User: How does a binder hold a site where an acidic strand lies beside a helix that mixes oily and charged side chains? The target is a Roadblock/LAMTOR2 domain-containing protein from Thermofilum, and the binder is a nanobody.

Target: MSAPEIVEEFVVDADSLREKLMKMGVNSIVIAKNDEIKYKYPRDFNAEELVYKVKTLLYLLGQENQSFFVKPSNEVIFVFRADDALVIFAGDLDEKFEEEYSFVARLFLSEIA

Starting nanobody: QLQLVESGGGLVQAGGSLRLSCTASGSTTWMGWFRQGPGKEREFVAVIVWGSGSRYYVDSVKGRFTISRDNAKNTLYLQMNSLKSEDTAVYYCAAQSRRNSNSDYWGKGTRVTVSS

Modelled complex:
Amino acid sequence: MSAPEIVEEFVVDADSLREKLMKMGVNSIVIAKNDEIKYKYPRDFNAEELVYKVKTLLYLLGQENQSFFVKPSNEVIFVFRADDALVIFAGDLDEKFEEEYSFVARLFLSEIA
Amino acid sequence: QLQLVESGGGLVQAGGSLRLSCTASGSTTWMGWFRQGPGKEREFVAVIVWGSGSRYYVDSVKGRFTISRDNAKNTLYLQMNSLKSEDTAVYYCAAQSRRNSNSDYWGKGTRVTVSS
Repeated sequence: MSAPEIVEEFVVDADSLREKLMKMGVNSIVIAKNDEIKYKYPRDFNAEELVYKVKTLLYLLGQENQSFFVKPSNEVIFVFRADDALVIFAGDLDEKFEEEYSFVARLFLSEIA
Repeated sequence: QLQLVESGGGLVQAGGSLRLSCTASGSTTWMGWFRQGPGKEREFVAVIVWGSGSRYYVDSVKGRFTISRDNAKNTLYLQMNSLKSEDTAVYYCAAQSRRNSNSDYWGKGTRVTVSS
């Protein structure tokens, strides 16, 4: 059985989405669009390095999926991509939340762009 | 290929209610409603993430709209109460297929007109 049903209702804005992601194990967030960092958390985070690593992995692996997980180190990274945008969550992610990460990534991108 | 069929749109007076329905032809990871008002870009309204049951709403409809589902029928509902003229829009059902998570699917839309 998947995790117990959590019937939570959320108002969609960037701060609320970030807080939800942090409760789900996300420690850092990057949103890049048109090769520009549009959002990063924490603010002193080296977002450019993470984006470079993800783009390199996408190129080397030939990954075509809209969203996926990678484990290049001790952290788990969730990647969601759409057109010219890349949304990256990193931390102690639980892969059972893939559907939630994917949808929250979509909402977060629409709030920032 | 996932198909989404909406129904329930129409003309209603401000303060009134409507219920939208959307039936999916297969399993989804999320289903939701988006809307496009006159001269506006399409905006998120409400969604259910299918596995967790988590529900998300745009602030302007929270407390007035209720999203719900019938899992056995792959059917999504949007109960719209206390309707305002700014709710006038074409409402689109949208979903991501569980079998093909690389694409979002959209219905043809159902028009809701709220008269003052």

Advisor: It has to cover nonpolar surface while leaving charged groups with partners or water. All structures and binding changes here are computed, not measured in a lab. Numbering is sequential along each chain and follows no antibody scheme. Mutations are always in the binder, and each trial is compared with the current lead, initially the starting nanobody.

User: Arg55 pairs its backbone with target Glu8 and Phe10, Tyr56 nestles among target Phe10, Val12, Lys20 and Glu100, and Asn102 hydrogen-bonds to the backbone of target Gln66. Does Arg55Thr + Tyr56Arg + Asn102Val give the target a stronger predicted partner?

Advisor: No, a far weaker one is predicted, with no reliable placement. A charge in the largely nonpolar surroundings of position 56 is a plausible cause, though the mutations are not separated.

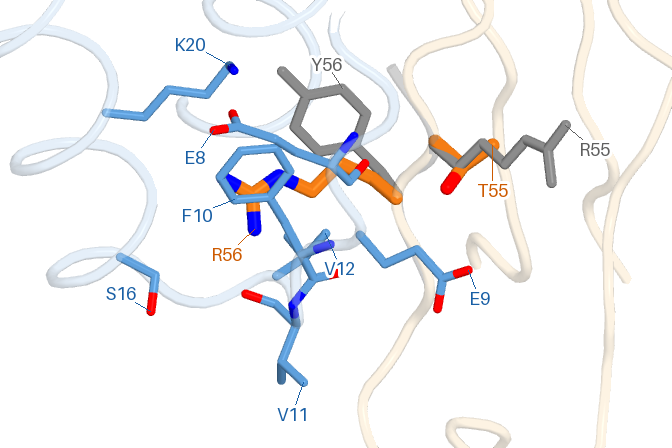
Tyr56Arg and Arg55Thr are laid onto the earlier pose near target Glu8, Phe10 and Lys20, with old side chains gray, new ones orange and target residues blue. In every panel, a dashed line is a polar contact in that particular model; the discussion ignores those that don't recur across predictions.

User: Trp30 rests against target Phe103 and Arg106, and Asp104 forms a salt bridge with that arginine. Is Trp30Phe + Asp104Gly predicted to make a weaker binder?

Advisor: Yes, far weaker in the prediction, which finds no convincing complex. The smaller ring, the missing charge or both may loosen the hold on this helix.

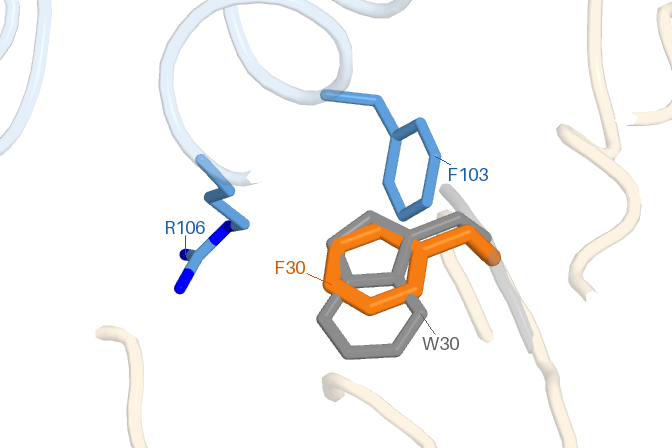
Trp30Phe is shown with target Phe103 and Arg106.

User: Thr29 touches target Glu99, Arg98 forms a salt bridge with it, and Tyr56 hydrogen-bonds to target Glu100. Is Thr29Val + Tyr56Trp + Arg98Tyr expected to increase affinity?

Advisor: No, a decrease is expected, and the binding geometry becomes uncertain. Tryptophan may be too bulky at 56, but a charge pair disappears at the same time.

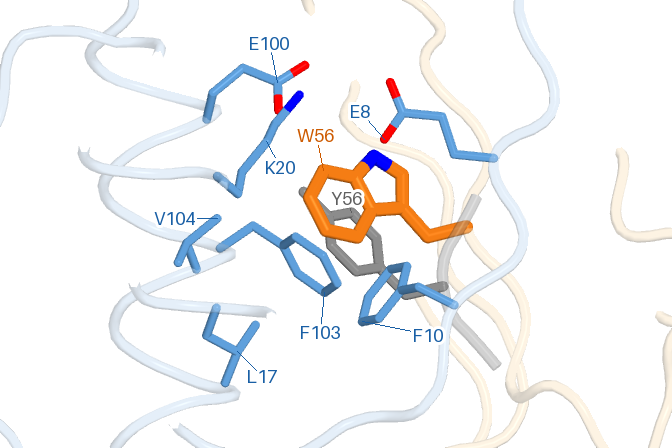
Tyr56Trp is shown among target Phe10, Leu17, Lys20 and Glu100.

User: Val49 lies against target Glu99, Glu100 and Phe103, on the helix that Thr29 and Trp30 also touch. Does Thr29Gln + Trp30Lys + Val49Arg damage the modelled interface?

Advisor: Yes, predicted binding suffers greatly, and no dependable pose emerges. Although the site is acidic, positive side chains are probably poor substitutes for the nonpolar cover over target Phe103.

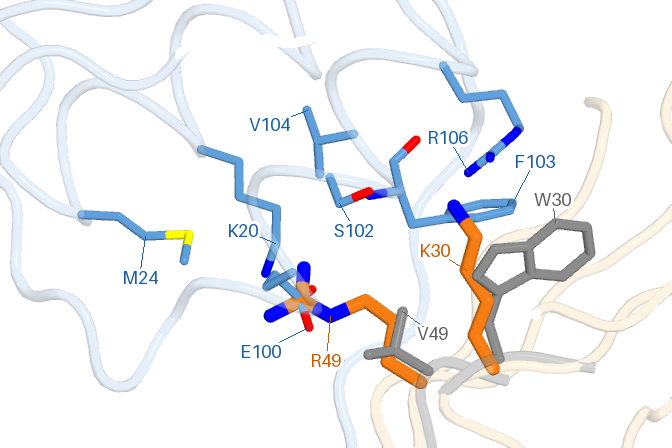
Val49Arg and Trp30Lys are laid onto the earlier pose near target Glu100, Phe103 and Arg106.

User: Val49 and Tyr56 both contact target Glu100, the tyrosine through a hydrogen bond as well as packing. Is the nanobody predicted to bind better with Val49Ile + Tyr56Phe?

Advisor: Yes, better binding is predicted, and this becomes the current lead. Ile49 keeps valine's partners, while Phe56 gives up the hydrogen bond and meets target Ile6, Glu8, Phe10, Lys20 and Glu100. Binder Phe44 also reaches target Phe10. Better nonpolar packing may outweigh the hydrogen bonds lost here and at binder Gly51 and Arg55, but neither mutation can be credited alone.

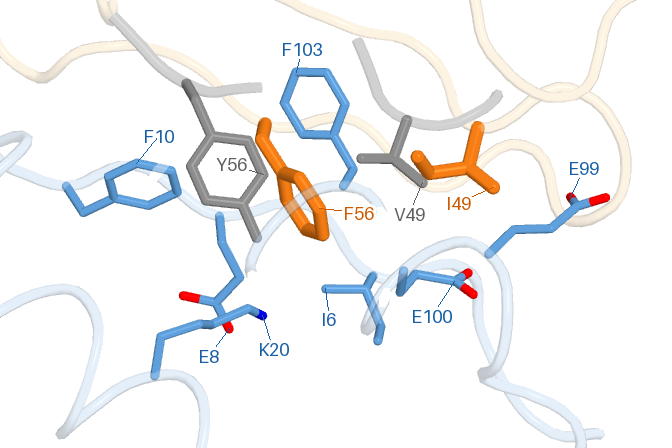
Tyr56Phe and Val49Ile are shown with target Phe10, Lys20, Glu100 and Phe103.

User: Phe56 now spans from the target's strand to its Lys20 and Glu100. Does Phe56Met sacrifice predicted binding strength?

Advisor: No, predicted strength improves, so Met56 joins the current lead. It lies against target Phe10 and Lys20. Binder Phe34 gains contact with target Phe103, and Gly51 recovers its backbone hydrogen bond to target Glu99, though Ser54 loses its bond to target Glu100. A flexible nonpolar chain may let the surrounding interface settle better than a rigid ring does.

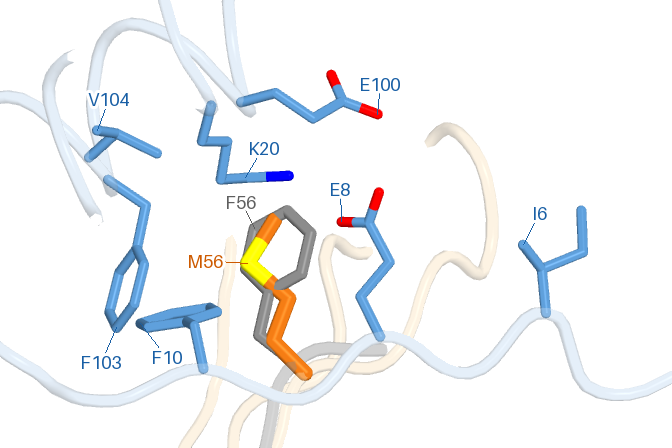
Phe56Met is shown with target Phe10, Lys20 and Glu100.

User: Arg55 now pairs its backbone with target Ile6 and Glu8, Met56 touches target Phe10 and Lys20, and Ser101 grazes target Gln66. Does Arg55Leu + Met56Tyr + Ser101Thr make a stronger predicted partner?

Advisor: No, a weaker one is predicted. Leu55 retains the backbone pairing, Thr101 stays peripheral, and Tyr56 hydrogen-bonds to target Lys20. The returning ring is a reasonable suspect, given methionine's advantage over phenylalanine, although the contacts show no obvious defect.

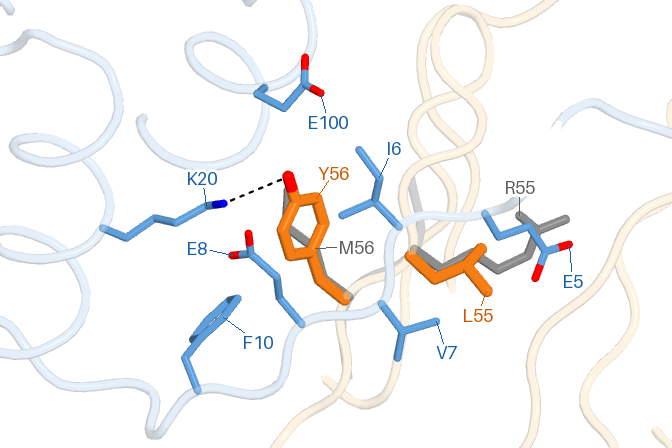
Met56Tyr and Arg55Leu are shown with target Glu5, Glu8, Phe10 and Lys20.

User: Gln96 hydrogen-bonds to target Gln66, and Asp104 pairs with target Arg106. Does Gln96Glu + Asp104Thr weaken predicted binding?

Advisor: Yes, a weaker binder is predicted. Glu96 takes over the salt bridge to target Arg106 and Thr104 hydrogen-bonds to it, but binder Thr29, Phe34 and Asn102 lose contacts. Moving the negative charge seems to disturb the wider fit.

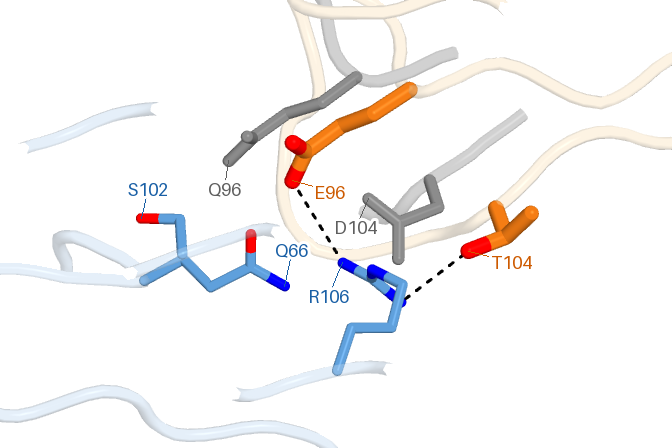
Gln96Glu and Asp104Thr are shown with target Gln66, Ser102 and Arg106.

User: Thr29 leans on target Glu99, and Asn102 bonds to the backbone of target Gln66. Is Thr29Asn + Asn102Gln expected to raise affinity?

Advisor: No, essentially no change is expected, and the current lead stays. Asn29 still meets target Glu99, while Gln102 loses the hydrogen bond and only skims the target around Glu64 and Gln66. That bond may be worth little, perhaps because water can replace it.

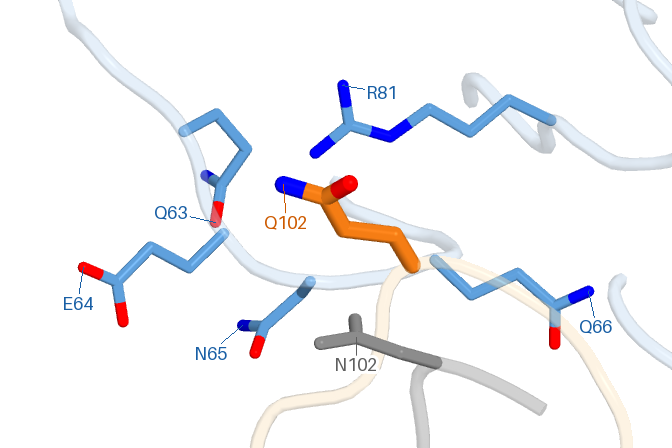
Asn102Gln is shown near target Gln63, Glu64, Gln66 and Arg81.

User: Trp30 covers target Phe103 and Arg106. Does Trp30Met alone harm the modelled interface?

Advisor: Yes, predicted binding suffers severely, and the nanobody can no longer be placed with confidence. Tryptophan's broad, flat ring probably suits an aromatic neighbour and an arginine in a way that a slender chain cannot. This also fits the earlier trials with phenylalanine and lysine here.

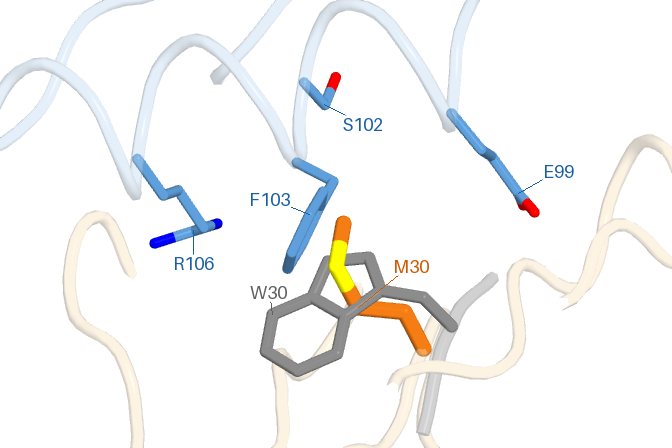
Trp30Met is shown with target Glu99, Phe103 and Arg106.

User: Ser54 brushes target Ile6 and Glu100, Arg55 pairs with the target's strand, and Arg98 bridges to target Glu99. Is binding predicted to be better with Ser54Thr + Arg55Leu + Arg98Gly?

Advisor: No, it is predicted to be about the same, so these are not carried forward. Thr54 touches target Ile6 and hydrogen-bonds to Glu100, Leu55 keeps the pairing and meets target Glu5 and Val7, and Gly98 has no lasting contact. The gains may offset the lost salt bridge, or the bridge may contribute little.

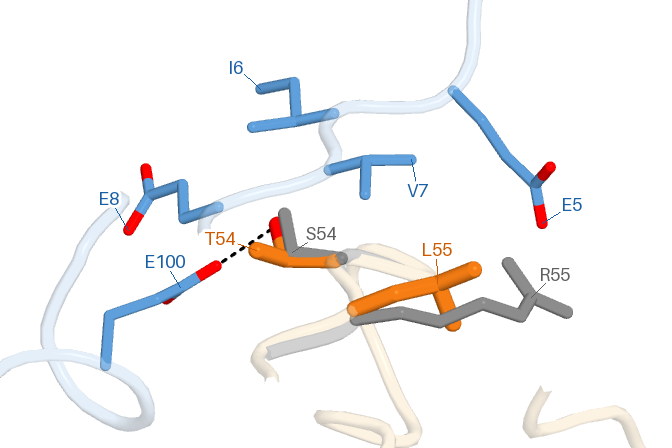
Arg55Leu and Ser54Thr are shown with target Glu5, Ile6, Val7 and Glu100.

User: Ile49 sits against target Glu99, Glu100 and Phe103, and Asp104 against target Arg106. Does Ile49Lys + Asp104Glu cost predicted strength?

Advisor: Yes, much of the predicted strength is lost, along with any trustworthy pose. Glutamate preserves the charge at 104, so suspicion leans toward lysine in a packed position, though the longer acid could also fit badly.

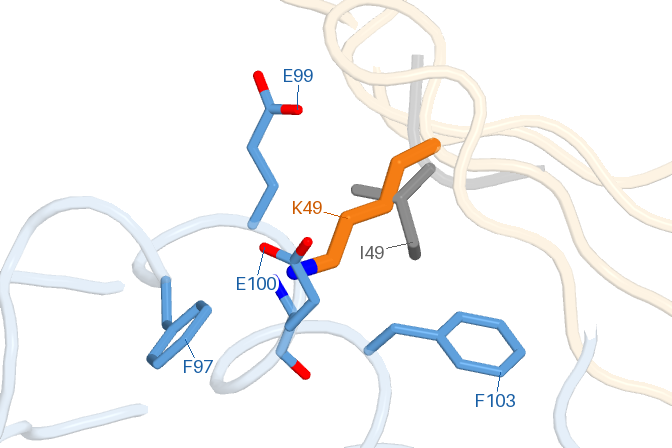
Ile49Lys is laid onto the earlier pose near target Glu99, Glu100 and Phe103.

User: Ser54 lightly touches target Ile6 and Glu100, Met56 contacts target Phe10 and Lys20, and binder Ser103 has no consistent partner. Does Ser54Ile + Met56Gln + Ser103Tyr give a stronger partner in the prediction?

Advisor: No, a much weaker one is predicted, with its placement unresolved. Glutamine is close to methionine in size but polar, which may suit target Phe10 poorly. Added bulk at binder positions 54 and 103 could also contribute.

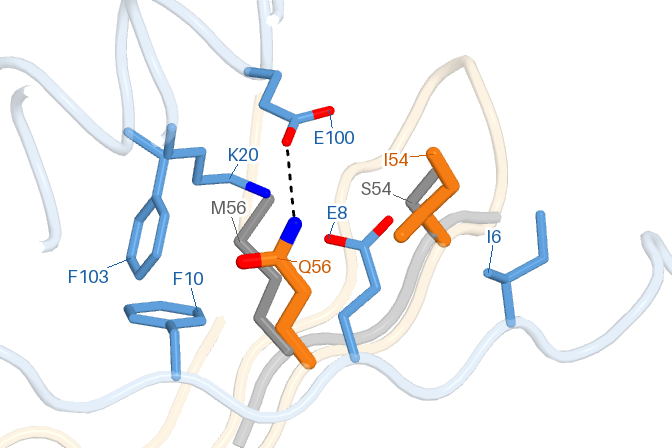
Met56Gln and Ser54Ile are shown with target Ile6, Phe10, Lys20 and Glu100.

User: The backbone of Gly51 bonds to target Glu99, Ser52 bonds to target Glu100, and Gly53 makes no stable contact. Is Gly51Lys + Ser52Thr + Gly53Arg predicted to weaken the binder?

Advisor: It is in fact predicted to be stronger, and it becomes the current lead. Lys51 keeps the backbone bond, Thr52 keeps its hydrogen bond and adds packing against target Phe97 and Glu100, and Arg53 just reaches target Glu5 and Ile6. Binder Trp50 gains a backbone bond to target Glu99, while Ile49 leaves target Phe103. The extra methyl group, a less floppy loop and positive charge near acidic surface could each help.

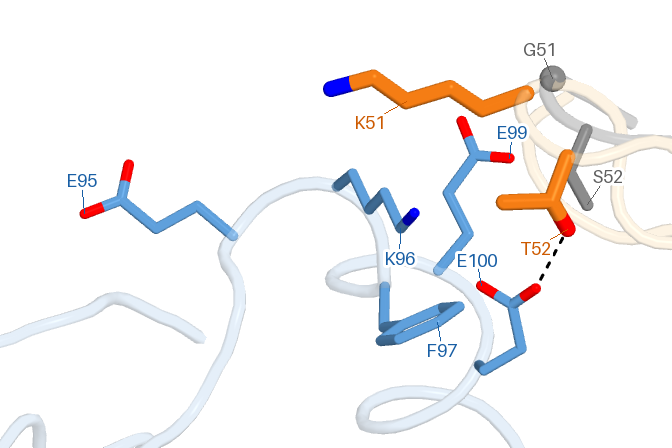
Ser52Thr and Gly51Lys are shown with target Phe97, Glu99 and Glu100.

User: Ser54 makes glancing contact with target Ile6 and Glu100, as binder Ser103 now does with target Gln66. Is Ser54Phe + Ser103Arg expected to increase affinity?

Advisor: No, a large decrease is expected. Phe54 presses against target Ile6, Glu8, Lys20 and Glu100, and Arg103 stays marginal. However, binder Trp50 and Lys51 lose their bonds to target Glu99, and Asn102 its bond to target Gln66. The ring may gain its contacts by pushing the loop out of place.

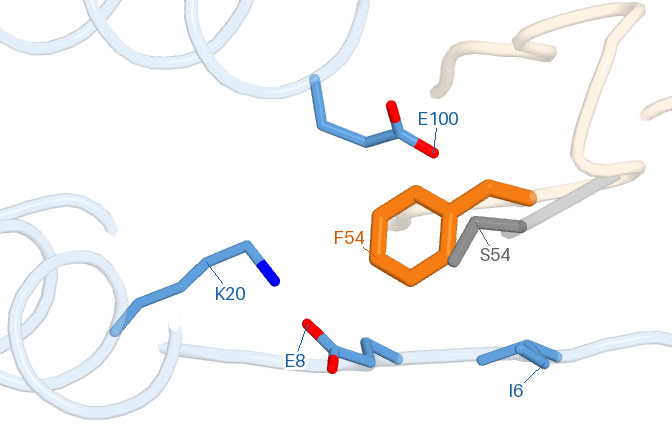
Ser54Phe is shown with target Ile6, Glu8, Lys20 and Glu100.

User: Arg53 skims target Glu5 and Ile6, and Arg98 pairs with target Glu99. Does Arg53Gly + Arg98Leu damage the predicted interface?

Advisor: Yes, predicted binding suffers greatly. Leu98 finds no regular partner, Trp50 loses its bond to target Glu99, and binder Phe34 and Phe44 lose some packing. Binder Asp59 also ends up near the like-charged target Glu9. Removing positive charges may matter against so acidic a site, though an earlier combination tolerates losing Arg98.

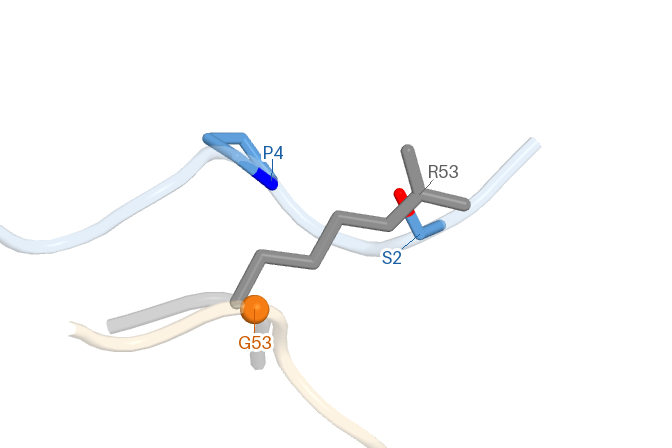
Arg53Gly is shown near target Ser2 and Pro4.

User: Ile49 now touches target Glu99 and Glu100. Is the nanobody predicted to bind better with Ile49Arg?

Advisor: No, far worse binding is predicted, with no credible arrangement of the complex. Nearby glutamates do not guarantee a salt bridge. Their side chains also have nonpolar stretches, and this position probably needs a compact hydrophobic residue to lie against them.

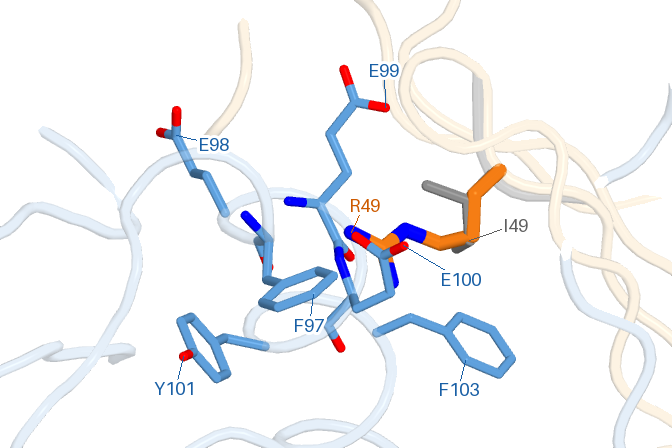
Ile49Arg is laid onto the earlier pose near target Phe97, Glu99, Glu100 and Phe103.

User: Arg53 has only faint contact with target Glu5 and Ile6. Does Arg53Gly alone sacrifice predicted strength?

Advisor: Yes, predicted strength falls, though less than when Arg98Leu accompanies it. Gly53 still grazes target Glu5, but binder Trp50 and Lys51 lose their backbone bonds to target Glu99. Arginine may therefore act indirectly, through loop shape or long-range attraction.

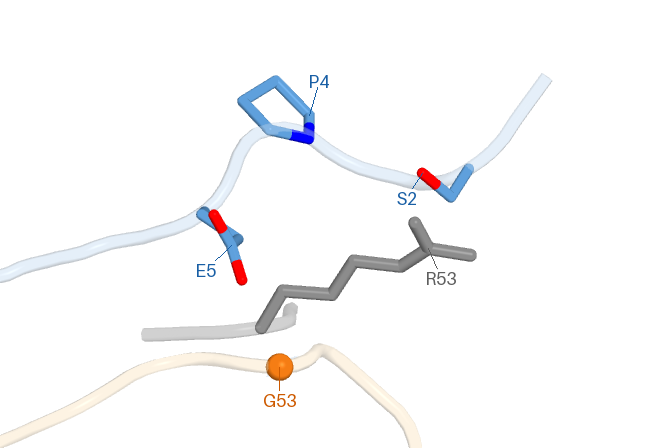
Arg53Gly is shown near target Ser2, Pro4 and Glu5.

User: Which design comes out best overall?

Advisor: The current lead, carrying Val49Ile + Gly51Lys + Ser52Thr + Gly53Arg + Tyr56Met, is predicted to bind far better than the start, with moderate confidence in its interface.

Final nanobody: QLQLVESGGGLVQAGGSLRLSCTASGSTTWMGWFRQGPGKEREFVAVIIWKTRSRMYVDSVKGRFTISRDNAKNTLYLQMNSLKSEDTAVYYCAAQSRRNSNSDYWGKGTRVTVSS

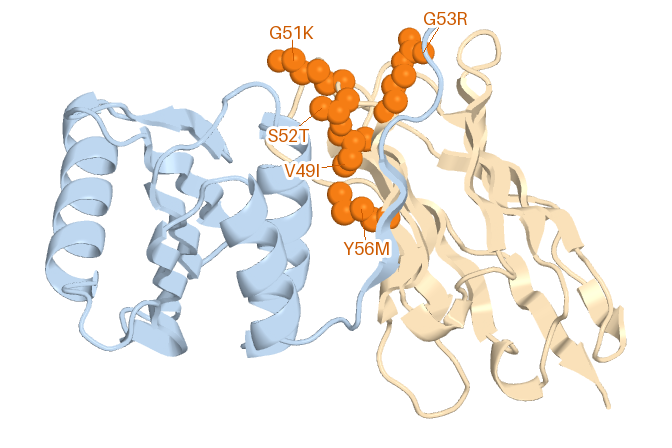
The whole final complex shows the target in pale blue and the binder in pale orange, with side chains that differ from the start as orange spheres.

User: What does this target want from a binder?

Advisor: The predictions favor nonpolar cover over target Phe103 and Leu107, supplied by binder Trp30, Phe34, Phe44 and Val47. Of these, only Trp30 is varied, and every design replacing it fares far worse. Beside it, they favor keeping Gln96 and Asp104, with the latter paired to target Arg106. Binder positions 55, 57 and 59 hold the target's strand through backbone bonds, which may explain why 55 can accommodate leucine.

They also favor flexible, nonpolar methionine at 56, against target Phe10 and Lys20, and a branched hydrophobic residue at 49. The Lys51, Thr52 and Arg53 combination supports hydrogen bonding to target Glu99 and Glu100, with only Arg53 shown to matter separately. Binder positions 29 and 102 appear to tolerate modest polar changes.

The predictions argue against positive charge at 49, smaller side chains at 30 and glycine at 53. Less certainly, because those mutations come in combinations, they disfavor bulk at 54 and polar or oversized residues at 56. Positive charge appears useful around the rim of this acidic site, provided the packed positions stay nonpolar.